Engineer: The target is a STAS/SEC14 domain-containing protein from an unclassified Winogradskyella: MTDSLHLYFCDITIFKNYFIVVMKEGTDITVGHSDVLFDISKTYFGGKQFVYISNRINSYSVNPNVYKKINEIENLAGFAVVSYGFKTSGNVKIEQLYFDKPIEVFDNINDAKEWAKSVVKNLT

The starting binder is a nanobody, numbered sequentially along its chain: QVQLQESGGGLVQPGGSLRLSCAASGTITSLDYLGWYRQAPGKERELVASIFKSDKTYYAESVEGRFTISRDNVKNTLYLQMNSLKPEDTAMYYCRDYDTNSWGQGTQVTVSS

Predicted structure:
Amino acid sequence: MTDSLHLYFCDITIFKNYFIVVMKEGTDITVGHSDVLFDISKTYFGGKQFVYISNRINSYSVNPNVYKKINEIENLAGFAVVSYGFKTSGNVKIEQLYFDKPIEVFDNINDAKEWAKSVVKNLT
Amino acid sequence: QVQLQESGGGLVQPGGSLRLSCAASGTITSLDYLGWYRQAPGKERELVASIFKSDKTYYAESVEGRFTISRDNVKNTLYLQMNSLKPEDTAMYYCRDYDTNSWGQGTQVTVSS
């Protein structure tokens, strides 16, 4: 772990080649929130390849345009979803429609972390 | 709530220097992640530089090597030292605290011959 952030809409843990985002309960995520995450990625990764890990501990909603905006990040190498409990893959299917980068779903954070490291290593 | 106040802007000739300050006041819980943004006329606001509590920094390519972000945790003040200023650096400069999503009112920097 390189750093951690407590923001008004989420908590972020930053590692060398990925960050883990936990959205706050009941948040409606819009493009403005994704702009903050983009600025953080510039600050921490610059132009280096990184993975976004969505750790879905809480319930929140995402405007689909957010996924289009995140997909425009050139150095975003992949998107991991950590989901707890049995759920349909509806949100992941929506994300796949807007995303042309690797997306994977996990049931624990450690598998997502290992996947993130593998994705970035395969691109160097 | 954190309140942010920028100062130090002004008119300067190309090649000149300015030091911007951003004083934080009010209810301050942390200043763990801070940034300077700028907005030129007719353009969107853009990130110029950022600093974490760990002193890790980021600079936009257009300012790297010329600008230095720093902070004084005792005074709760963020700084931007701007050297070798160019006309394209002309903009309103804003500081931002990401913990509270707070912005300052801005300070104008004008670089002209």

Where is the site?

Analyst: It spans the target's strand residues D3 to H6, loop residues L7 and Y8, and helical residues V36, D39, I40, K42, T43 and Y44. Every structure and outcome here is a computed prediction, not a laboratory measurement.

Engineer: The first trial makes S50P and F52L in the binder's CDR2. S50 hydrogen-bonds to target T43, and F52 packs against target L5, T43 and Y44. Is predicted binding stronger or weaker?

Analyst: Weaker, with no reliable pose. Proline removes a hydroxyl and leucine an aromatic ring, so either could be responsible.

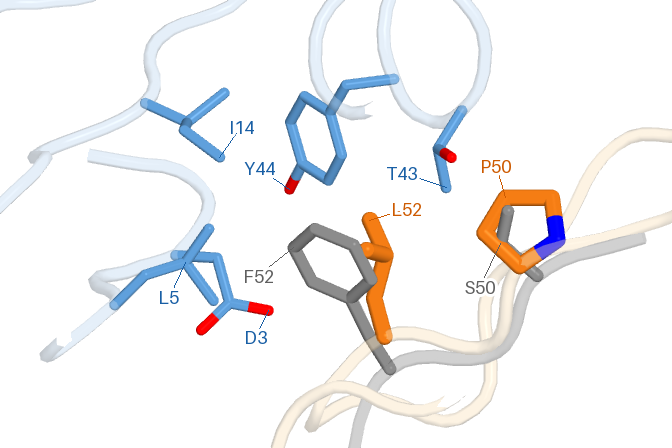
S50P and F52L on the earlier pose near target L5, T43 and Y44, with old side chains gray, new ones orange and target residues blue. These views use one predicted model apiece and draw its polar contacts as dashes; some don't hold up in repeat predictions, and the text doesn't count them.

Engineer: Y33S comes with K56R. Y33, in CDR1, rests on target L5, and K56, in CDR2, on target Y44. Up, down or flat in the prediction?

Analyst: Down, and the binder's placement is uncertain. Arginine keeps the charge while serine gives up a ring, but the pairing prevents assigning blame.

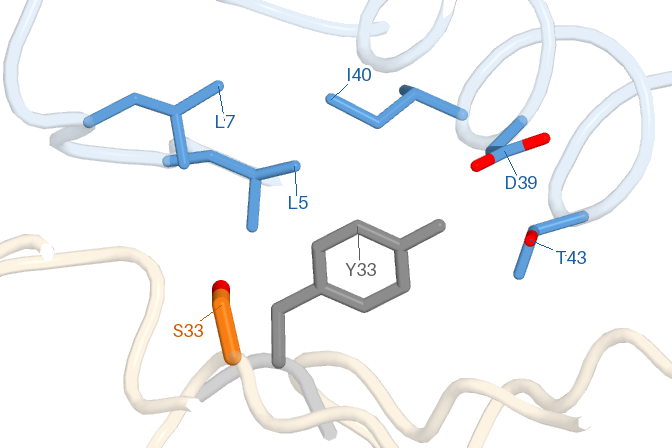
Y33S beside target L5, L7 and I40.

Engineer: Take F52Q with N101Y. F52 has its three packing partners, and N101, in CDR3, packs against and hydrogen-bonds to target Y8. Is this a weaker predicted binder?

Analyst: Yes, weaker, without a dependable pose. Glutamine may suit the hydrophobic patch poorly, or tyrosine may crowd target Y8.

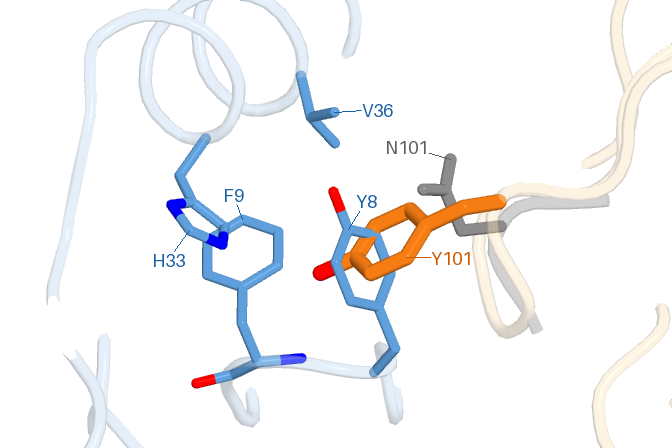
N101Y on the earlier pose, near target Y8, F9 and V36.

Engineer: S54E and Y58W are both in CDR2. S54 grazes target D3, while Y58 lies against target K42 and T43. Stronger or weaker, as modelled?

Analyst: Weaker, with no trustworthy pose. Glutamate could repel target D3, or the larger ring could fit badly.

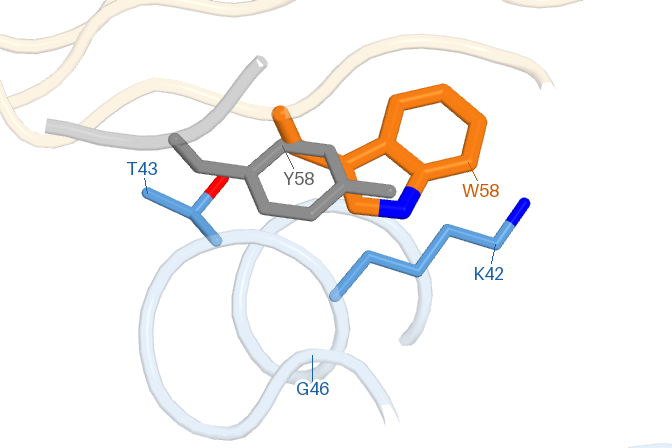
Y58W beside target K42 and T43.

Engineer: Y33D and F52M replace both rings touching target L5. Which way does predicted binding move?

Analyst: Down, and the pose is unresolved. Losing aromatic packing may hurt, as may bringing an acid near target D39.

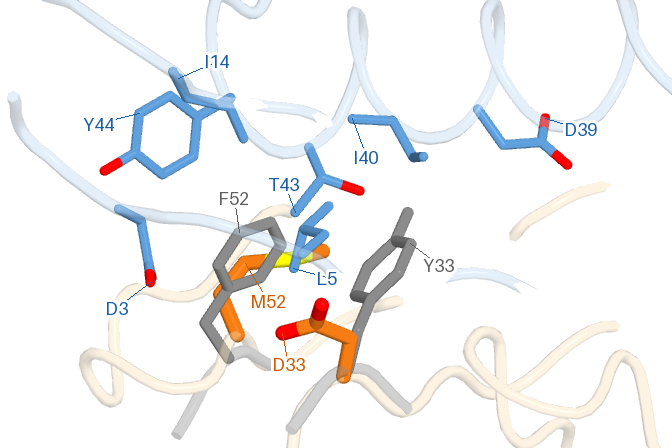
Y33D and F52M on the earlier pose, near target L5, D39 and Y44.

Engineer: Does Y33Q alone, replacing one ring on target L5, weaken predicted binding?

Analyst: It does, leaving no reliable pose. This isolates position 33 and suggests that a flexible amide cannot replace tyrosine's broad surface.

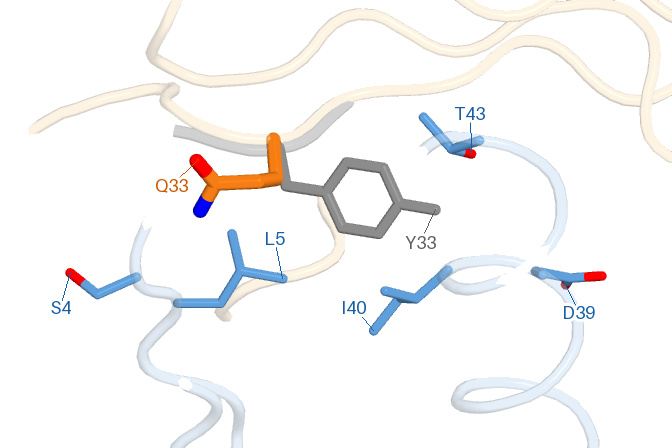
Y33Q on the earlier pose, near target L5, D39 and I40.

Engineer: Y33R changes that same contact with target L5. Is the prediction stronger or weaker?

Analyst: Weaker, again with uncertain placement. Positive charge apparently doesn't compensate for the ring, even near target D39. The starting design remains the incumbent.

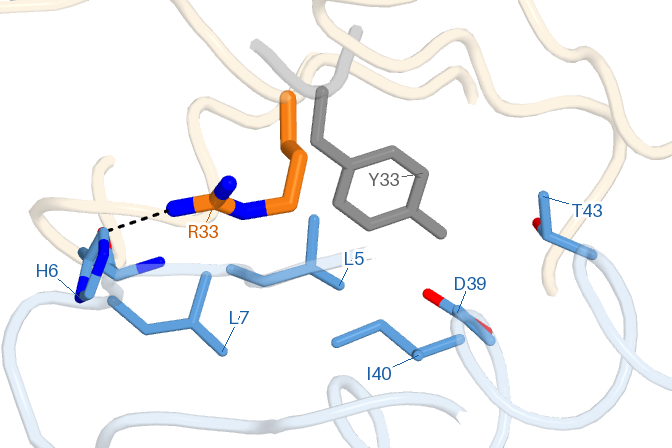
Y33R beside target L5, D39 and I40.

Engineer: Y98F and D99N are in CDR3. Y98 packs against target D39, and D99 only brushes target H6, L7 and Y8. Is modelled binding up, down or flat?

Analyst: Up, so both edits enter the incumbent. F98 packs against target V36, both new residues form backbone-to-backbone hydrogen bonds with target Y8, and N99 bonds to the target's H6 backbone. Binder D32 also reaches that backbone and binder R96 bonds to target Y8, while binder Y33 leaves target L5 and framework Y37 leaves target D39. Shedding a hydroxyl and a charge may let CDR3 settle against the target loop, though neither edit earns the credit alone.

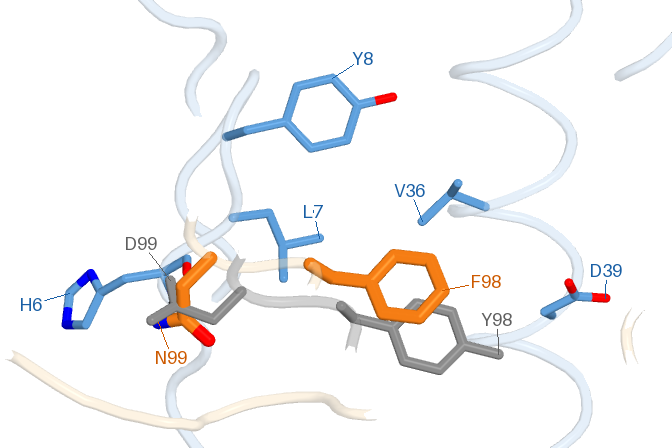
Y98F and D99N beside target H6, Y8, V36 and D39.

Engineer: Now F52L with K56R. F52 covers target L5, I40, T43 and Y44, and K56 leans on target Y44. Is the variant predicted to be weaker?

Analyst: Yes, weaker. R56 keeps its packing and adds a hydrogen bond to the target's Y44 backbone, but L52 misses target I40. Leucine may fill the patch less completely, although its effect isn't isolated.

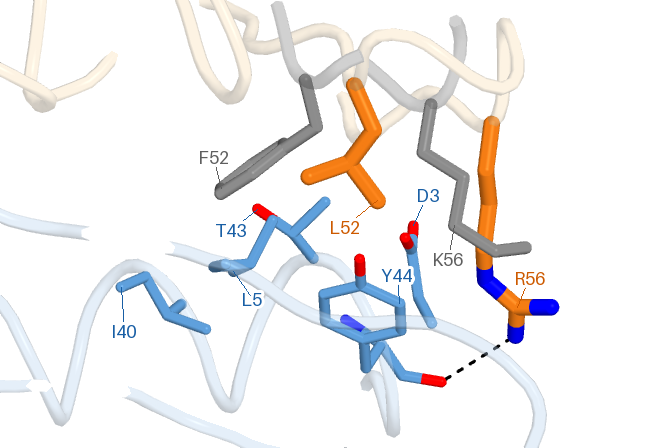
F52L and K56R beside target L5, I40, T43 and Y44.

Engineer: Y33R is tried on this incumbent, where Y33 packs against target L7 and I40. Stronger or weaker by prediction?

Analyst: Much weaker, with no dependable pose. Those hydrophobic neighbors probably prefer a ring, consistent with every earlier substitution here.

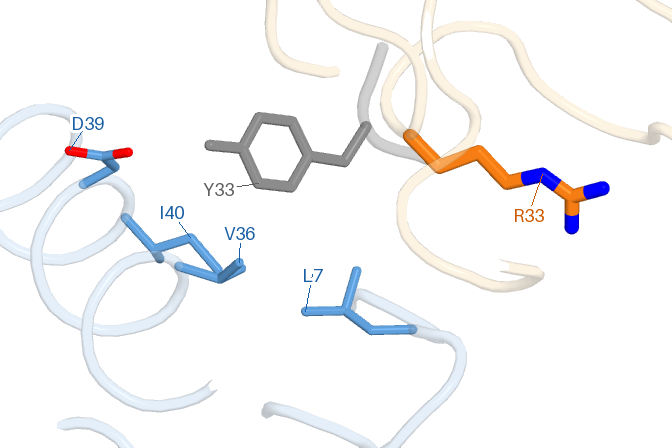
Y33R on the earlier pose, near target L7, V36 and I40.

Engineer: N99F replaces the residue bonded to the backbone of target H6 and Y8. Where does computed binding go?

Analyst: Far down, and the pose is uncertain. Phenylalanine's side chain cannot hydrogen-bond, and its rigid ring may fit poorly against this loop.

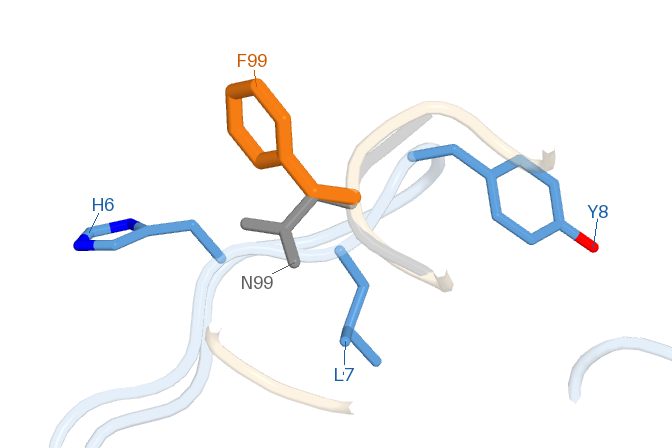
N99F beside target H6, L7 and Y8.

Engineer: K53D comes with K56P in CDR2. K53 hydrogen-bonds to the target's S4 backbone, and K56 packs against target Y44. Should we expect weaker binding?

Analyst: Yes, far weaker in the prediction, with no reliable placement. Aspartate could repel target D3, and proline could distort CDR2 while shortening the reach toward target Y44.

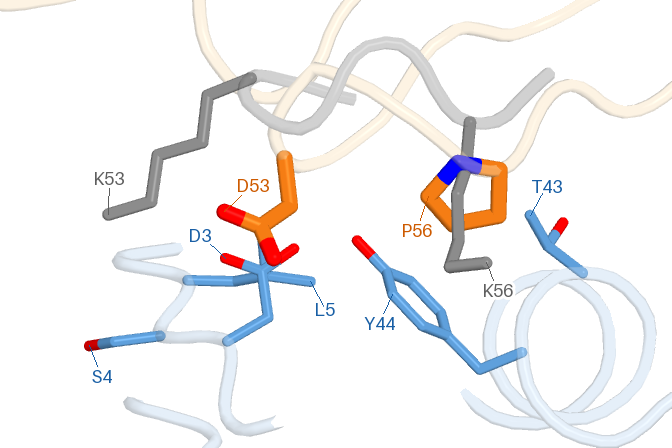
K53D and K56P on the earlier pose, near target D3, S4 and Y44.

Engineer: N99R changes the asparagine bonded to the backbone of target H6 and Y8. Is predicted binding stronger or weaker?

Analyst: Stronger, and R99 joins the incumbent. Yet it only skims target H6, L7 and Y8, and hydrogen bonds from binder D32 to target H6 and binder S54 to target D3 disappear. The contacts don't explain the gain. A flexible, positive side chain may suit this acid-bearing site.

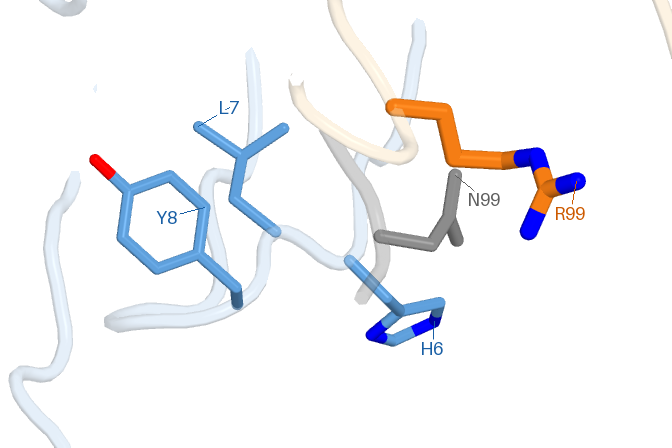
N99R beside target H6, L7 and Y8.

Engineer: T57D alters a CDR2 residue that scarcely meets target T43. Up, down or flat, as predicted?

Analyst: Sharply down. D57 is just as peripheral, and binder K53 even gains a bond to the target's S4 backbone, so contacts offer no explanation. Added negative charge or an altered CDR2 shape might matter.

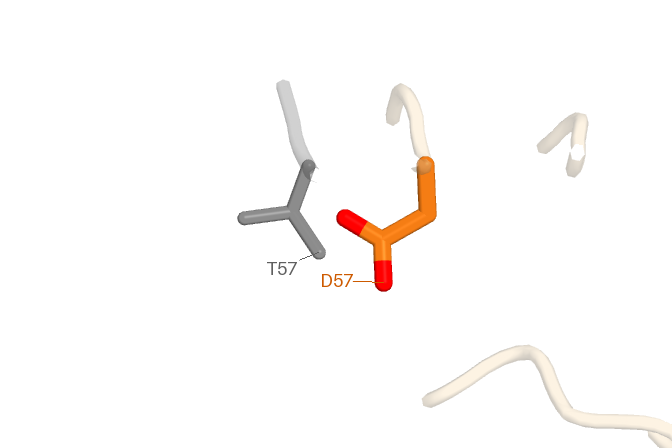
T57D, with no target residue close enough to be drawn.

Engineer: F52Y and F98Y each add a hydroxyl. In the incumbent, F52 packs against target I40, T43 and Y44, and F98 against target I40. Does predicted binding weaken?

Analyst: It weakens, although Y52 adds target L5, Y98 packs against target V36 and pairs backbones with target Y8, and binder K53 bonds to target S4. Burying a hydroxyl may cost more than these contacts return, but the trial cannot say which one.

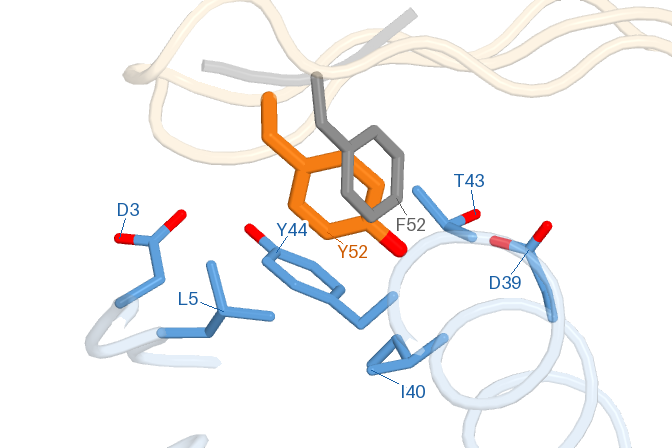
F52Y beside target L5, I40, T43 and Y44.

Engineer: Y58N replaces the ring lying against target K42 and T43. Stronger or weaker in the model?

Analyst: Far stronger, so N58 is carried forward. It keeps target K42 and hydrogen-bonds to target D39. Binder Y33 and S50 now bond to that aspartate too, and Y33 gains packing on target V36. Replacing the ring with an amide probably lets these donors gather around the carboxylate.

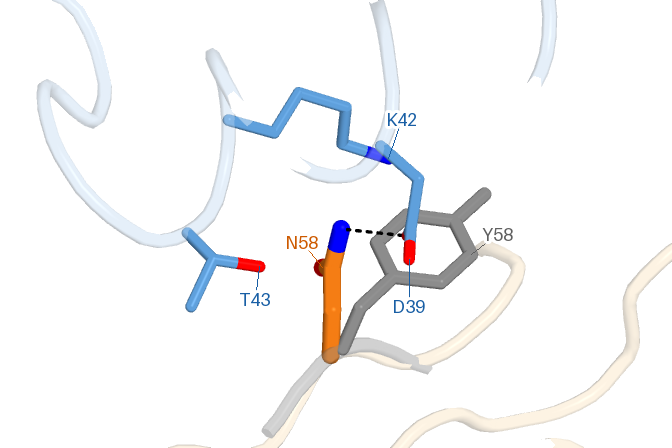
Y58N near target D39, K42 and T43, with the old binder laid onto the new pose.

Engineer: N58R changes that partner of target D39 and K42. Is predicted binding up, down or flat?

Analyst: Flat, so N58 stays. R58 packs against both and forms a salt bridge with target D39. Small size therefore seems less important than a polar group able to reach the aspartate.

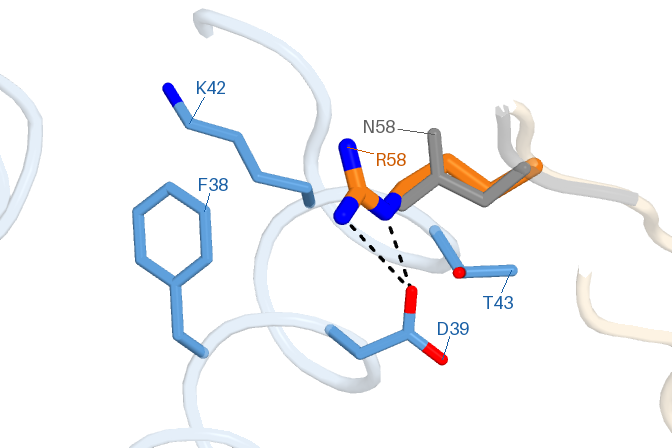
N58R beside target D39, K42 and T43.

Engineer: Which design is best overall?

Analyst: The one carrying Y58N, Y98F and D99R. It has a confidently modelled interface and is predicted to bind far more strongly than the start: QVQLQESGGGLVQPGGSLRLSCAASGTITSLDYLGWYRQAPGKERELVASIFKSDKTNYAESVEGRFTISRDNVKNTLYLQMNSLKPEDTAMYYCRDFRTNSWGQGTQVTVSS

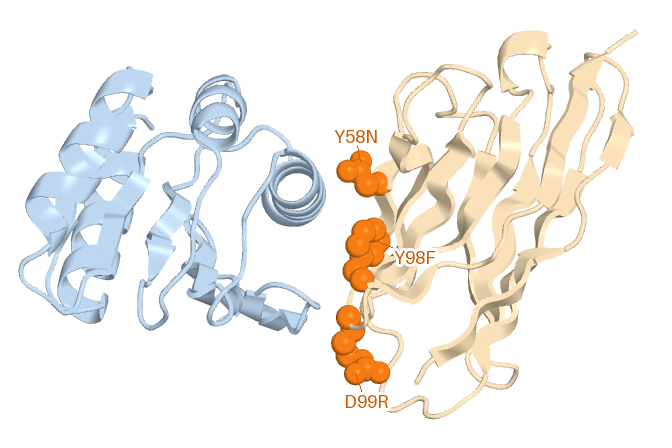
The final complex, with the target pale blue, the binder pale orange and side chains differing from the start as orange spheres.

Engineer: What does this target want from a binder?

Analyst: The predictions favor hydrogen-bond donors around target D39, supplied by binder Y33, S50 and N58, with arginine about as good at 58. They favor aromatic packing alongside: binder Y33 on target L7, V36 and I40, binder F52 on target L5, I40, T43 and Y44, and binder F98 on target V36.

In the final model, CDR3 holds target Y8 through the backbones of F98 and R99, a hydrogen bond from R96 and packing by N101. Binder K53 forms a salt bridge with target D3, and binder K56 lies against target T43 and Y44.

The predictions disfavor replacing the binder's Y33, placing phenylalanine at 99 or placing aspartate at 57. Changes to F52, prolines in CDR2 and acids near target D3 also look unfavorable, though that evidence comes only from paired edits.